The target is ComE operon protein 2.

Target sequence: MNRLNWKQYFIAQAHIVALRSTCTRLNVGAVIVKDNRLIATGYNGSVADGIHCTDEGCLEIDGHCVRTVHAEANALLQCAKFGVSTNNTVIYVTHFPCLHCTKQLIQAGVKKIYYSDDYRNNKIAEQLFMEANIPYEKIPLTDVEITVK

Starting binder sequence: SEVDANGNVIEFSRIPLDDNADLDFDRALAKAGAENPGSRPTIRIELQSDGYLDLTFRFTPVPEDEPEEDYVTFAELYAELEAEAANQ

Structure prediction before any mutation:
Amino acid sequence: MNRLNWKQYFIAQAHIVALRSTCTRLNVGAVIVKDNRLIATGYNGSVADGIHCTDEGCLEIDGHCVRTVHAEANALLQCAKFGVSTNNTVIYVTHFPCLHCTKQLIQAGVKKIYYSDDYRNNKIAEQLFMEANIPYEKIPLTDVEITVK
Amino acid sequence: SEVDANGNVIEFSRIPLDDNADLDFDRALAKAGAENPGSRPTIRIELQSDGYLDLTFRFTPVPEDEPEEDYVTFAELYAELEAEAANQ
């Protein structure tokens, strides 16, 4: 019986999505899963038809680029654009969600968060997940290695 | 395909990094897995300067005591791919 761990499979897909990112500071990818099916993806990028960080550099506030829509938000919005419910879904994301995405994920009805890398993990975001009874779990890449030449 | 020093099969594939990369990855993984029953892959993904992903699947035997419910089978992955093809 051939086996690949479900968590390793979905986090690998999130990392492939992240390779599409146009942000010069951090490449983030996210996949939304329902019933072990990938139903939406997103990577961080500029708003539609907006200025890309690769074209004019990042607009930074407090060390963060604010031109871009985050991967998690883009994945949720893909569900909205295509009429797919986000309720009772799981998200796999390359990096721990920022506070804004945390609020969006909670309100969208996401029930579990998986992420592979810490990135300035916000303590308030962790508290919000705990208060909402939404487990979050770090999944290291153990069966997958991703490199860029 | 190749075989490493321990006798493990290594499968190679190459896919473009575009809007279909998730589906192309699934196709490559499903094909490699079907050719290597009883084994599970570790996966190397390398983004090349030409915008392609080089995929390396190294298959090692599945330990007998691993919980089965936590794993994708390649039959399930094939079923997903067939369902998506039918909807195009």
């Amino acid at each position: 019986m051939n086996r690949l761990n479900w968590k390793q499979y979905f986090i690998a897909q999130a990392h492939i999505v992240a390779l599409r990112s146009t942000c010069t500071r951090l490449n983030v990818g996210a996949v939304i899963v329902k019933d072990n099916r990938l139903i939406a993806t997103g990577y961080n990028g500029s708003v539609a038809d907006g200025i890309h960080c690769t074209d004019e550099g990042c607009l930074e506030i407090d060390g963060h680029c604010v031109r871009t829509v985050h991967a998690e938000a883009n994945a949720l919005l893909q569900c909205a654009k295509f009429g797919v419910s986000t309720n009772n879904t799981v998200i796999y994301v390359t990096h721990f969600p920022c506070l804004h995405c945390t609020k969006q994920l909670i309100q969208a009805g996401v029930k579990k968060i998986y992420y592979s890398d810490d990135y300035r993990n916000n303590k308030i975001a962790e508290q919000l997940f705990m208060e909402a009874n939404i487990p979050y779990e770090k999944i290291p890449l153990t069966d997958v290695e991703i490199t860029v030449k | 395909s190749e075989v490493d020093a321990n006798g493990n099969v290594i499968e190679f594939s190459r896919i473009p990094l575009d809007d279909n990369a998730d589906l192309d990855f699934d196709r490559a993984l499903a094909k490699a897995g079907a050719e290597n029953p009883g084994s599970r892959p570790t996966i190397r993904i390398e983004l090349q300067s030409d915008g392609y992903l080089d995929l390396t699947f190294r298959f090692t035997p599945v330990p007998e005591d691993e919980p089965e419910e936590d794993y994708v089978t390649f039959a399930e992955l094939y079923a997903e791919l067939e369902a998506e093809a039918a909807n195009q």

Every structure and outcome here is a computer prediction; none was measured.

Problem: How does the starting binder fare with D19E in a loop, I43R in strand 3 and F74T in helix 2?

Solution: It is predicted to bind far worse, so the start remains the incumbent. Binder Asp19 forms a salt bridge with target Arg20, and binder Ile43 rests against target Val144. A charge beside that valine is plausibly costly, but the new design cannot be placed reliably, leaving the cause uncertain.

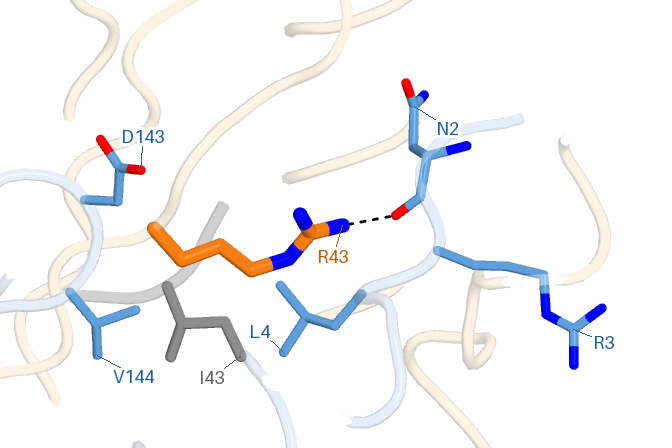
I43R near target Leu4, Asp143 and Val144, with the old side chain gray, the new one orange and target residues blue. In every panel, a dashed line is a polar contact in that particular model; the text follows the consensus of the predictions, so the two can differ.

Problem: What follows from G33E in helix 1, with G38S and E68W in loops?

Solution: The calculation favors this design, which becomes the incumbent. Binder Trp68 gives up a salt bridge to target Arg3 but lies against both Arg3 and Met1, whose long side chains can suit a broad ring. Binder Glu33 only grazes the target and Ser38 makes no lasting contact. No single substitution can be credited.

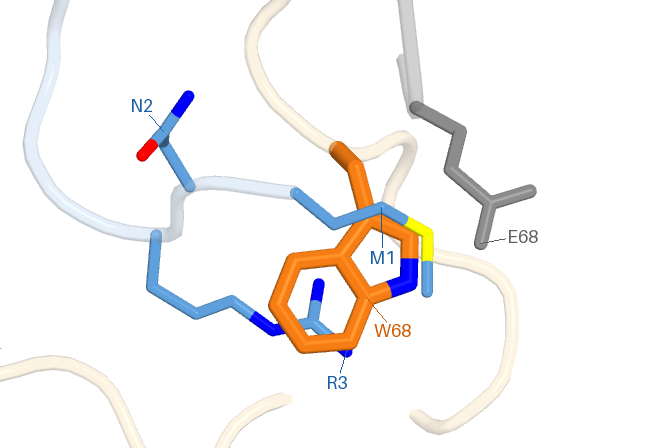
E68W beside target Met1, Asn2 and Arg3, with the old binder superimposed on the new pose.

Problem: What do the loop substitutions D18Y and D19Y do alongside P41I in strand 3?

Solution: They are predicted to be very harmful and are dropped. Binder Tyr19 merely brushes target Arg20, losing the aspartate's salt bridge, while binder Ile41 loses the proline's contact with target Arg3. The missing charge pair is a likely contributor.

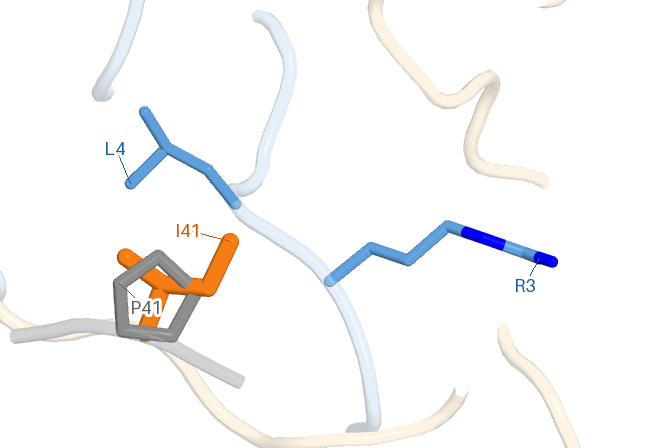
P41I with target Arg3 and Leu4.

Problem: Where does a design with L29Y in helix 1, Q48D in strand 3 and E76K in helix 2 stand?

Solution: It is predicted to bind much worse than the incumbent, which stays. Binder Tyr29 gains packing against target Leu4 and Tyr9, but binder Asp70 and Tyr71 lose hydrogen bonds to the target. The bulkier ring may disturb that loop's fit, though the contacts do not settle this.

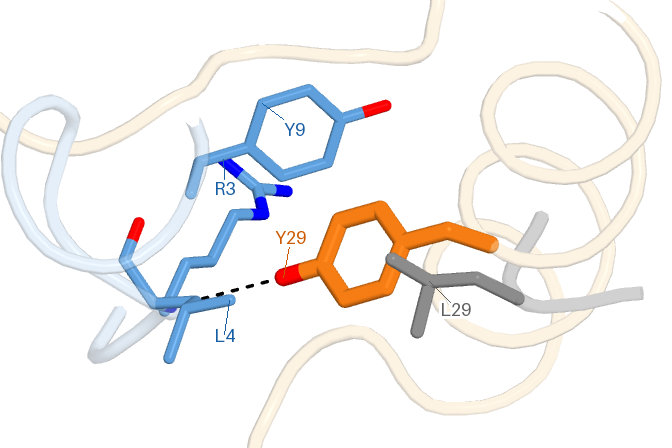
L29Y among target Arg3, Leu4 and Tyr9.

Problem: How does the calculation treat L53I in strand 4, E66L in a loop and L77D in helix 2?

Solution: It strongly disfavors them, and none is kept. Binder Leu77 lightly touches target Arg37 and Leu38, whereas the aspartate finds no stable partner. The binder shifts, and its Trp68 leaves target Arg3. Replacing a hydrophobic helix residue with a charge may unsettle the binder's seating.

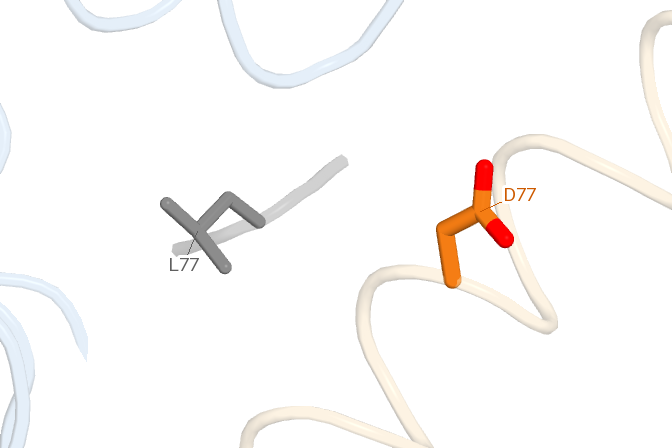
L77D with the old binder overlaid on the new pose and no target residue near enough to draw.

Problem: What is the effect of E33D in helix 1, R44P in strand 3 and V62I in a loop?

Solution: Predicted binding is far worse, so the incumbent holds. No trustworthy complex emerges. Binder Arg44 has little target contact, but its neighbors pair their backbone with the target's C-terminal strand. Proline lacks an amide hydrogen and restricts the backbone, so it probably distorts this pairing.

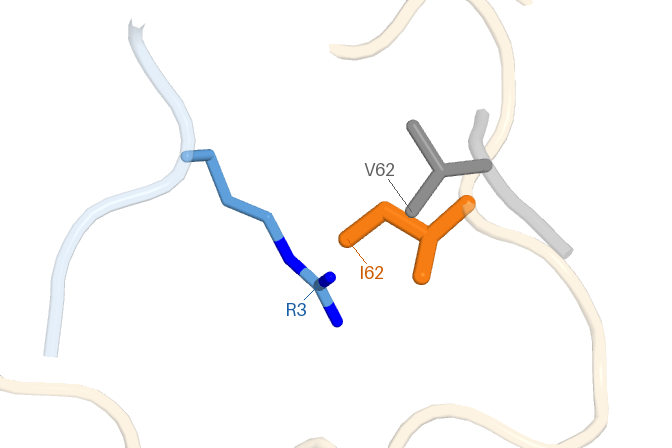
V62I near target Arg3, with the variant superimposed on the earlier design's pose.

Problem: What happens with D22V and D26Q in helix 1, plus the loop reversion W68E?

Solution: This design is predicted to bind better and takes over as incumbent. Binder Val22 trades a backbone hydrogen bond for packing against target Gln13 and Leu38. Binder Gln26 loses a hydrogen bond to target Tyr9, keeps one to Gln13 and lies against both. Uncharged side chains may suit this uncharged patch. Binder Glu68 has no persistent contact, so the tryptophan appears dispensable here.

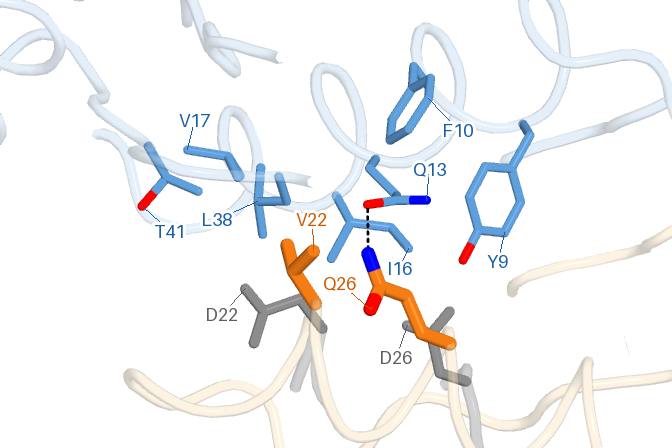
D26Q and D22V facing target Tyr9, Gln13, Ile16 and Leu38.

Problem: How do A21V in helix 1 and the loop substitutions V62N and Y71L compare?

Solution: They are predicted to be harmless but are not adopted. Binder Val21 sits more fully against target Ile16. Binder Asn62 loses contact with target Asn2, and binder Leu71 exchanges ring packing for a backbone hydrogen bond to target Trp6. Gains and losses may cancel.

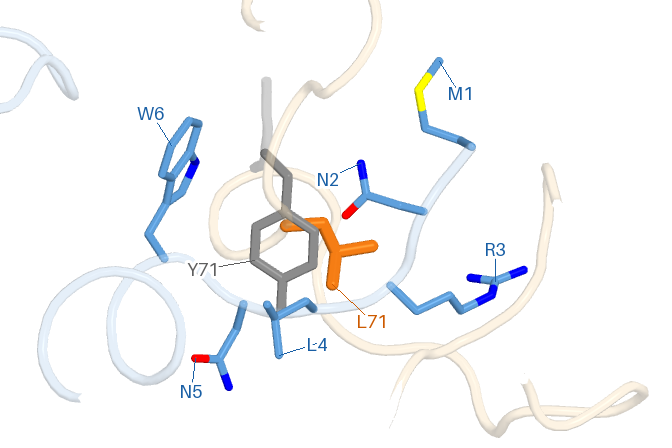
Y71L alongside target Met1 through Trp6.

Problem: What comes of E46Q in strand 3, with D18Y and V72L in loops?

Solution: Predicted binding hardly changes, and the incumbent remains. Binder Gln46 still meets target Lys149 and adds a hydrogen bond to Thr147, while binder Tyr18 loses a backbone hydrogen bond to target Arg20. Tolerance of D18Y here points to D19Y or P41I as the earlier trouble.

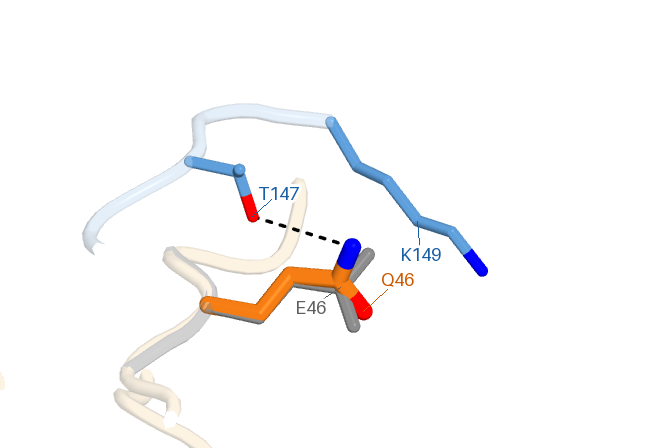
E46Q beside target Thr147 and Lys149.

Problem: How does the binder respond to Q48Y in strand 3 and E69D in a loop?

Solution: The calculation is indifferent, so neither is retained. Binder Tyr48 leans on target Lys149, which the glutamine only skimmed, and binder residue 69 swaps one faint contact for another. Extra packing at this edge seems to add little.

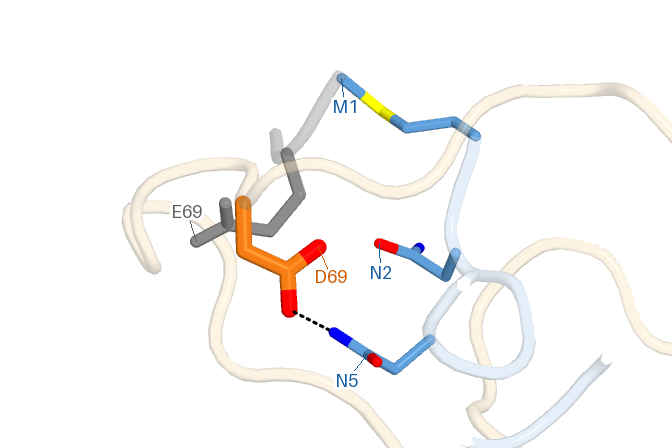
E69D near target Met1, Asn2 and Asn5.

Problem: What results from A21Q in helix 1, R40K in strand 3 and E66D in a loop?

Solution: The design is predicted to bind worse and is set aside. Binder Gln21 adds a hydrogen bond to the backbone of target Ile16, and binder Lys40 touches target Asn2 and Arg3 as the arginine did. Binder Val62 and Tyr71 lose some packing, but the contacts offer no clear explanation.

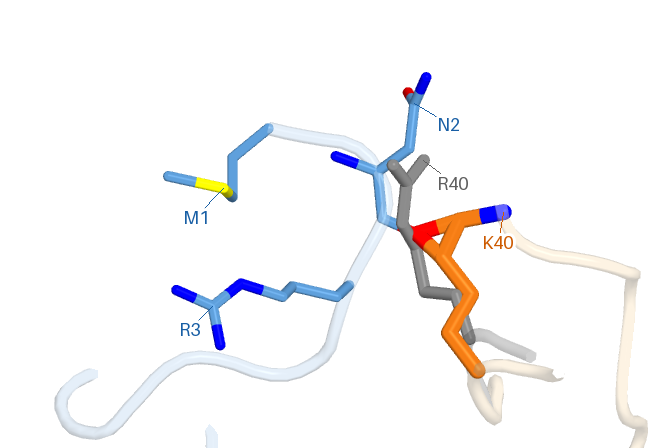
R40K with target Met1, Asn2 and Arg3.

Problem: How does E33V in helix 1 fare with I43T and Q48L in strand 3?

Solution: The calculation disfavors the combination, leaving the incumbent in place. Binder Thr43 preserves the backbone hydrogen bonds to target Asp143 and Glu145 and still meets Val144, while the other two positions remain peripheral. Smaller, more polar threonine may cover that valine less well, consistent with the I43R design.

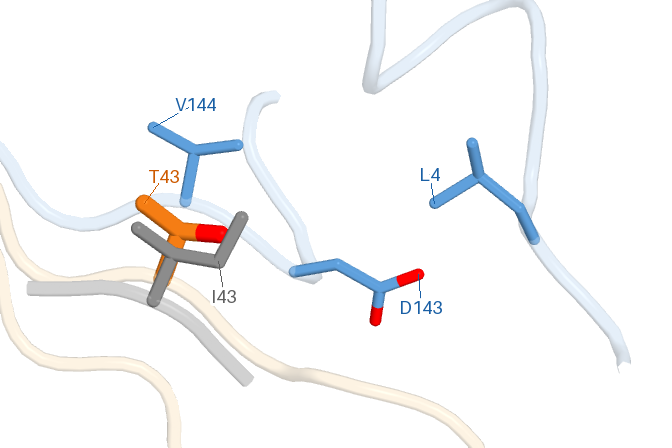
I43T beside target Leu4, Asp143 and Val144.

Problem: What about I45F and E46N in strand 3, with F74I in helix 2?

Solution: Together they are predicted to be harmful and are discarded. Binder Phe45 keeps the strand pairing and additionally reaches target Ala12, and binder Asn46 hydrogen-bonds to target Thr147. However, binder Ile43 parts from target Val144, and binder Ile74 lacks the phenylalanine's contact with target Leu4. Crowding at position 45 or lost bulk at 74 could be responsible.

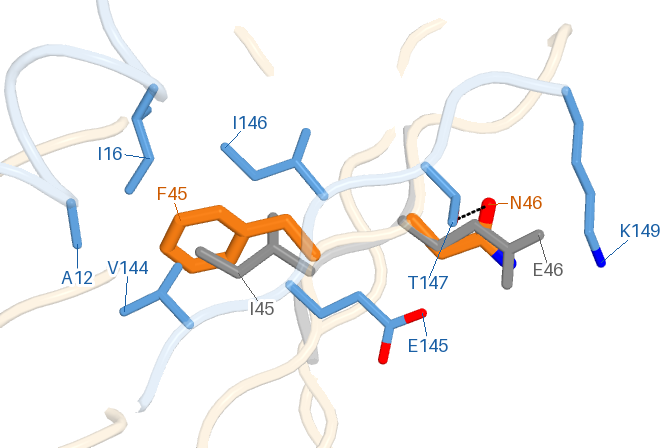
I45F and E46N with target Ala12, Ile16, Val144, Ile146 and Thr147.

Problem: Where do P41L and Q48L in strand 3, with Y71F in a loop, leave the binder?

Solution: It is predicted to bind about as well, and the incumbent continues. Binder Phe71 lies along target Met1, Arg3 and Asn5, suggesting the hydroxyl is unnecessary, while both new leucines make only glancing contacts. Tolerance of Q48L shifts suspicion for the earlier loss toward I43T or E33V.

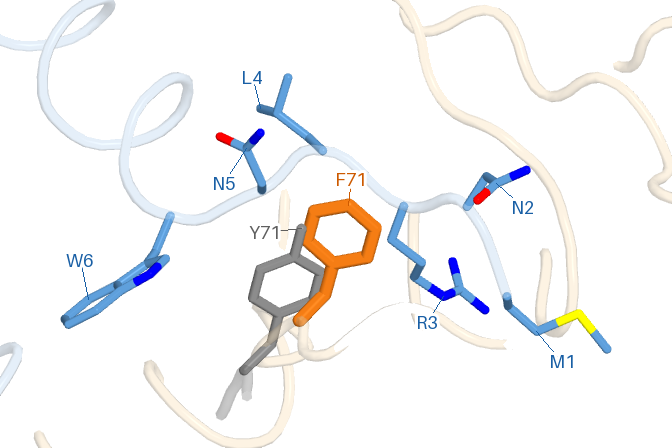
Y71F next to target Met1 through Trp6.

Problem: What does P67D in a loop do together with Y78L and E80D in helix 2?

Solution: The set is predicted to be neutral and is not carried forward. Binder positions 67 and 78 have no regular target partner before or after. The shorter Asp80 loses the salt bridge to target Arg37, which therefore seems nonessential.

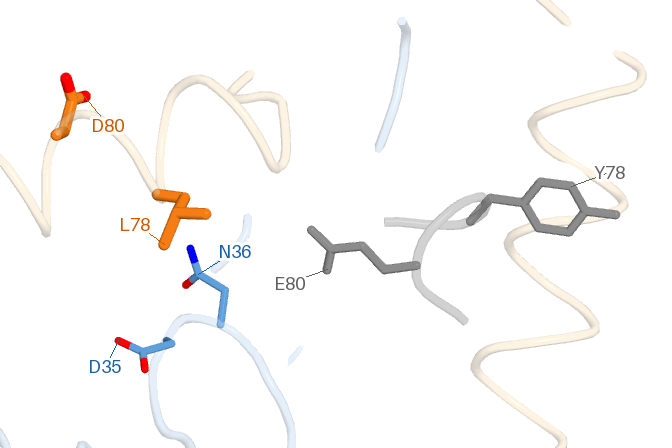
E80D and Y78L with target Asp35 and Asn36, the old binder overlaid on the new pose.

Problem: How do the reversion E33G in helix 1 and T73D in a loop turn out?

Solution: The pair is predicted to be helpful, giving a new incumbent. Both old side chains brush target Arg3, and neither replacement holds a target contact. Yet binder Asp70 and Tyr71 gain backbone hydrogen bonds to target Trp6, and binder Val72 gains one to target Leu4. The benefit may be indirect, through a better-seated loop.

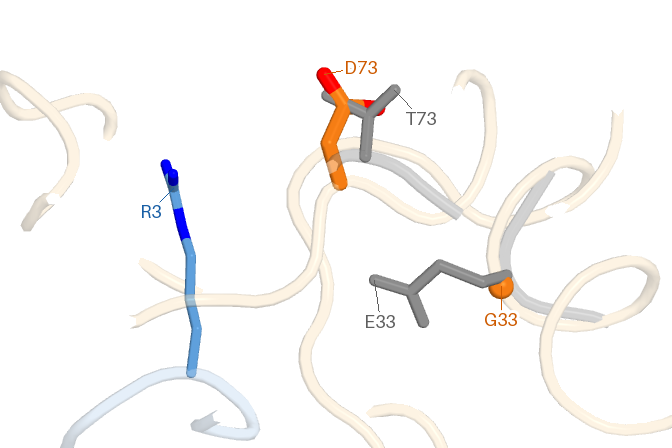
E33G and T73D with target Arg3.

Problem: What happens when that binder loop receives D70E and V72I?

Solution: Predicted binding stays level, and the incumbent is kept. Both positions retain their backbone hydrogen bonds, which need no particular side chain. Binder Ile72 adds packing against target Leu4 and Asn5, while binder Tyr71 loses its bond to target Trp6.

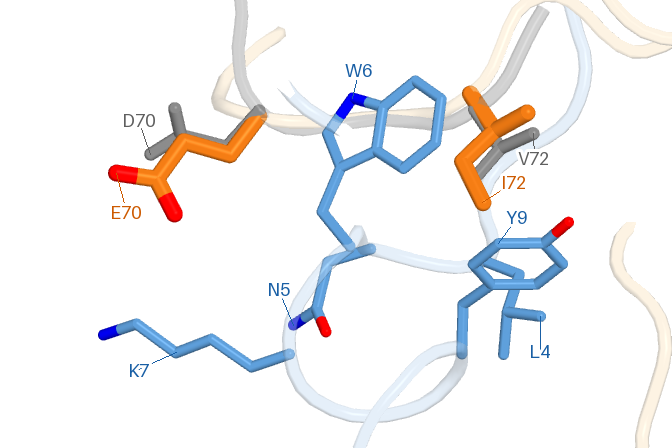
V72I and D70E along target Leu4, Asn5, Trp6, Lys7 and Tyr9.

Problem: How does V72I fare instead with I43L in strand 3 and E80D in helix 2?

Solution: These substitutions are predicted to be harmless, without displacing the incumbent. Binder Leu43 maintains the strand pairing and contact with target Val144, supporting a hydrophobic preference there. Binder Ile72 packs more widely but loses its backbone bond to target Leu4, and binder Asp80 this time reaches target Arg37.

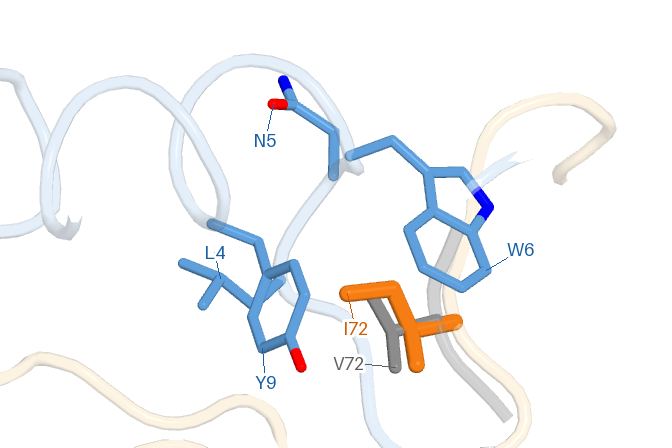
V72I among target Leu4, Asn5, Trp6 and Tyr9.

Problem: What follows from D18T in a loop, V22T in helix 1 and L47F in strand 3?

Solution: The calculation sees little difference, so the incumbent stands. Binder Thr22, shaped like valine, still meets target Gln13 and Leu38. Binder Phe47 preserves the leucine's strand pairing and its contacts with target Leu19 and Val148, suggesting room for a ring. Binder Thr18 loses a backbone hydrogen bond to target Arg20.

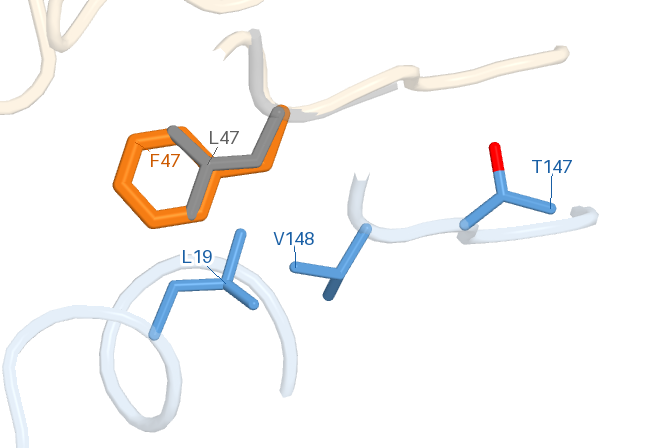
L47F beside target Leu19, Thr147 and Val148.

The best design overall is the one produced by E33G and T73D, and it is predicted to bind far better than the start. With positions 33 and 68 reverted, it carries D22V, D26Q, G38S and T73D.

Its sequence: SEVDANGNVIEFSRIPLDDNAVLDFQRALAKAGAENPSSRPTIRIELQSDGYLDLTFRFTPVPEDEPEEDYVDFAELYAELEAEAANQ

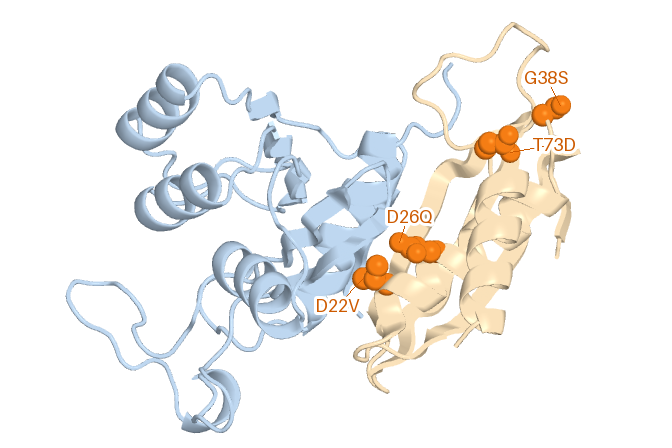
The whole final complex, with the target pale blue, the binder pale orange and side chains that differ from the start as orange spheres.

The predictions favor a binder whose strand 3 pairs with the backbone of target Asp143 through Lys149, presenting hydrophobic side chains: isoleucine or leucine at binder position 43, isoleucine at 45, and leucine or phenylalanine at 47. On helix 1 they favor uncharged residues facing target Tyr9, Gln13 and Leu38, with valine or threonine at binder position 22 and glutamine at 26. They also favor binder Asp19 paired with target Arg20, and the backbone of binder residues 70 to 72 bonded to target Leu4 and Trp6, with some freedom of side chain in that loop.

Disfavored designs put proline in the middle of the binder's pairing strand, polar or charged residues at 43 or 77, larger rings at 29 or 45, or smaller residues at 74, or they replace Asp19. Because substitutions always come in groups, each of these preferences is an inference.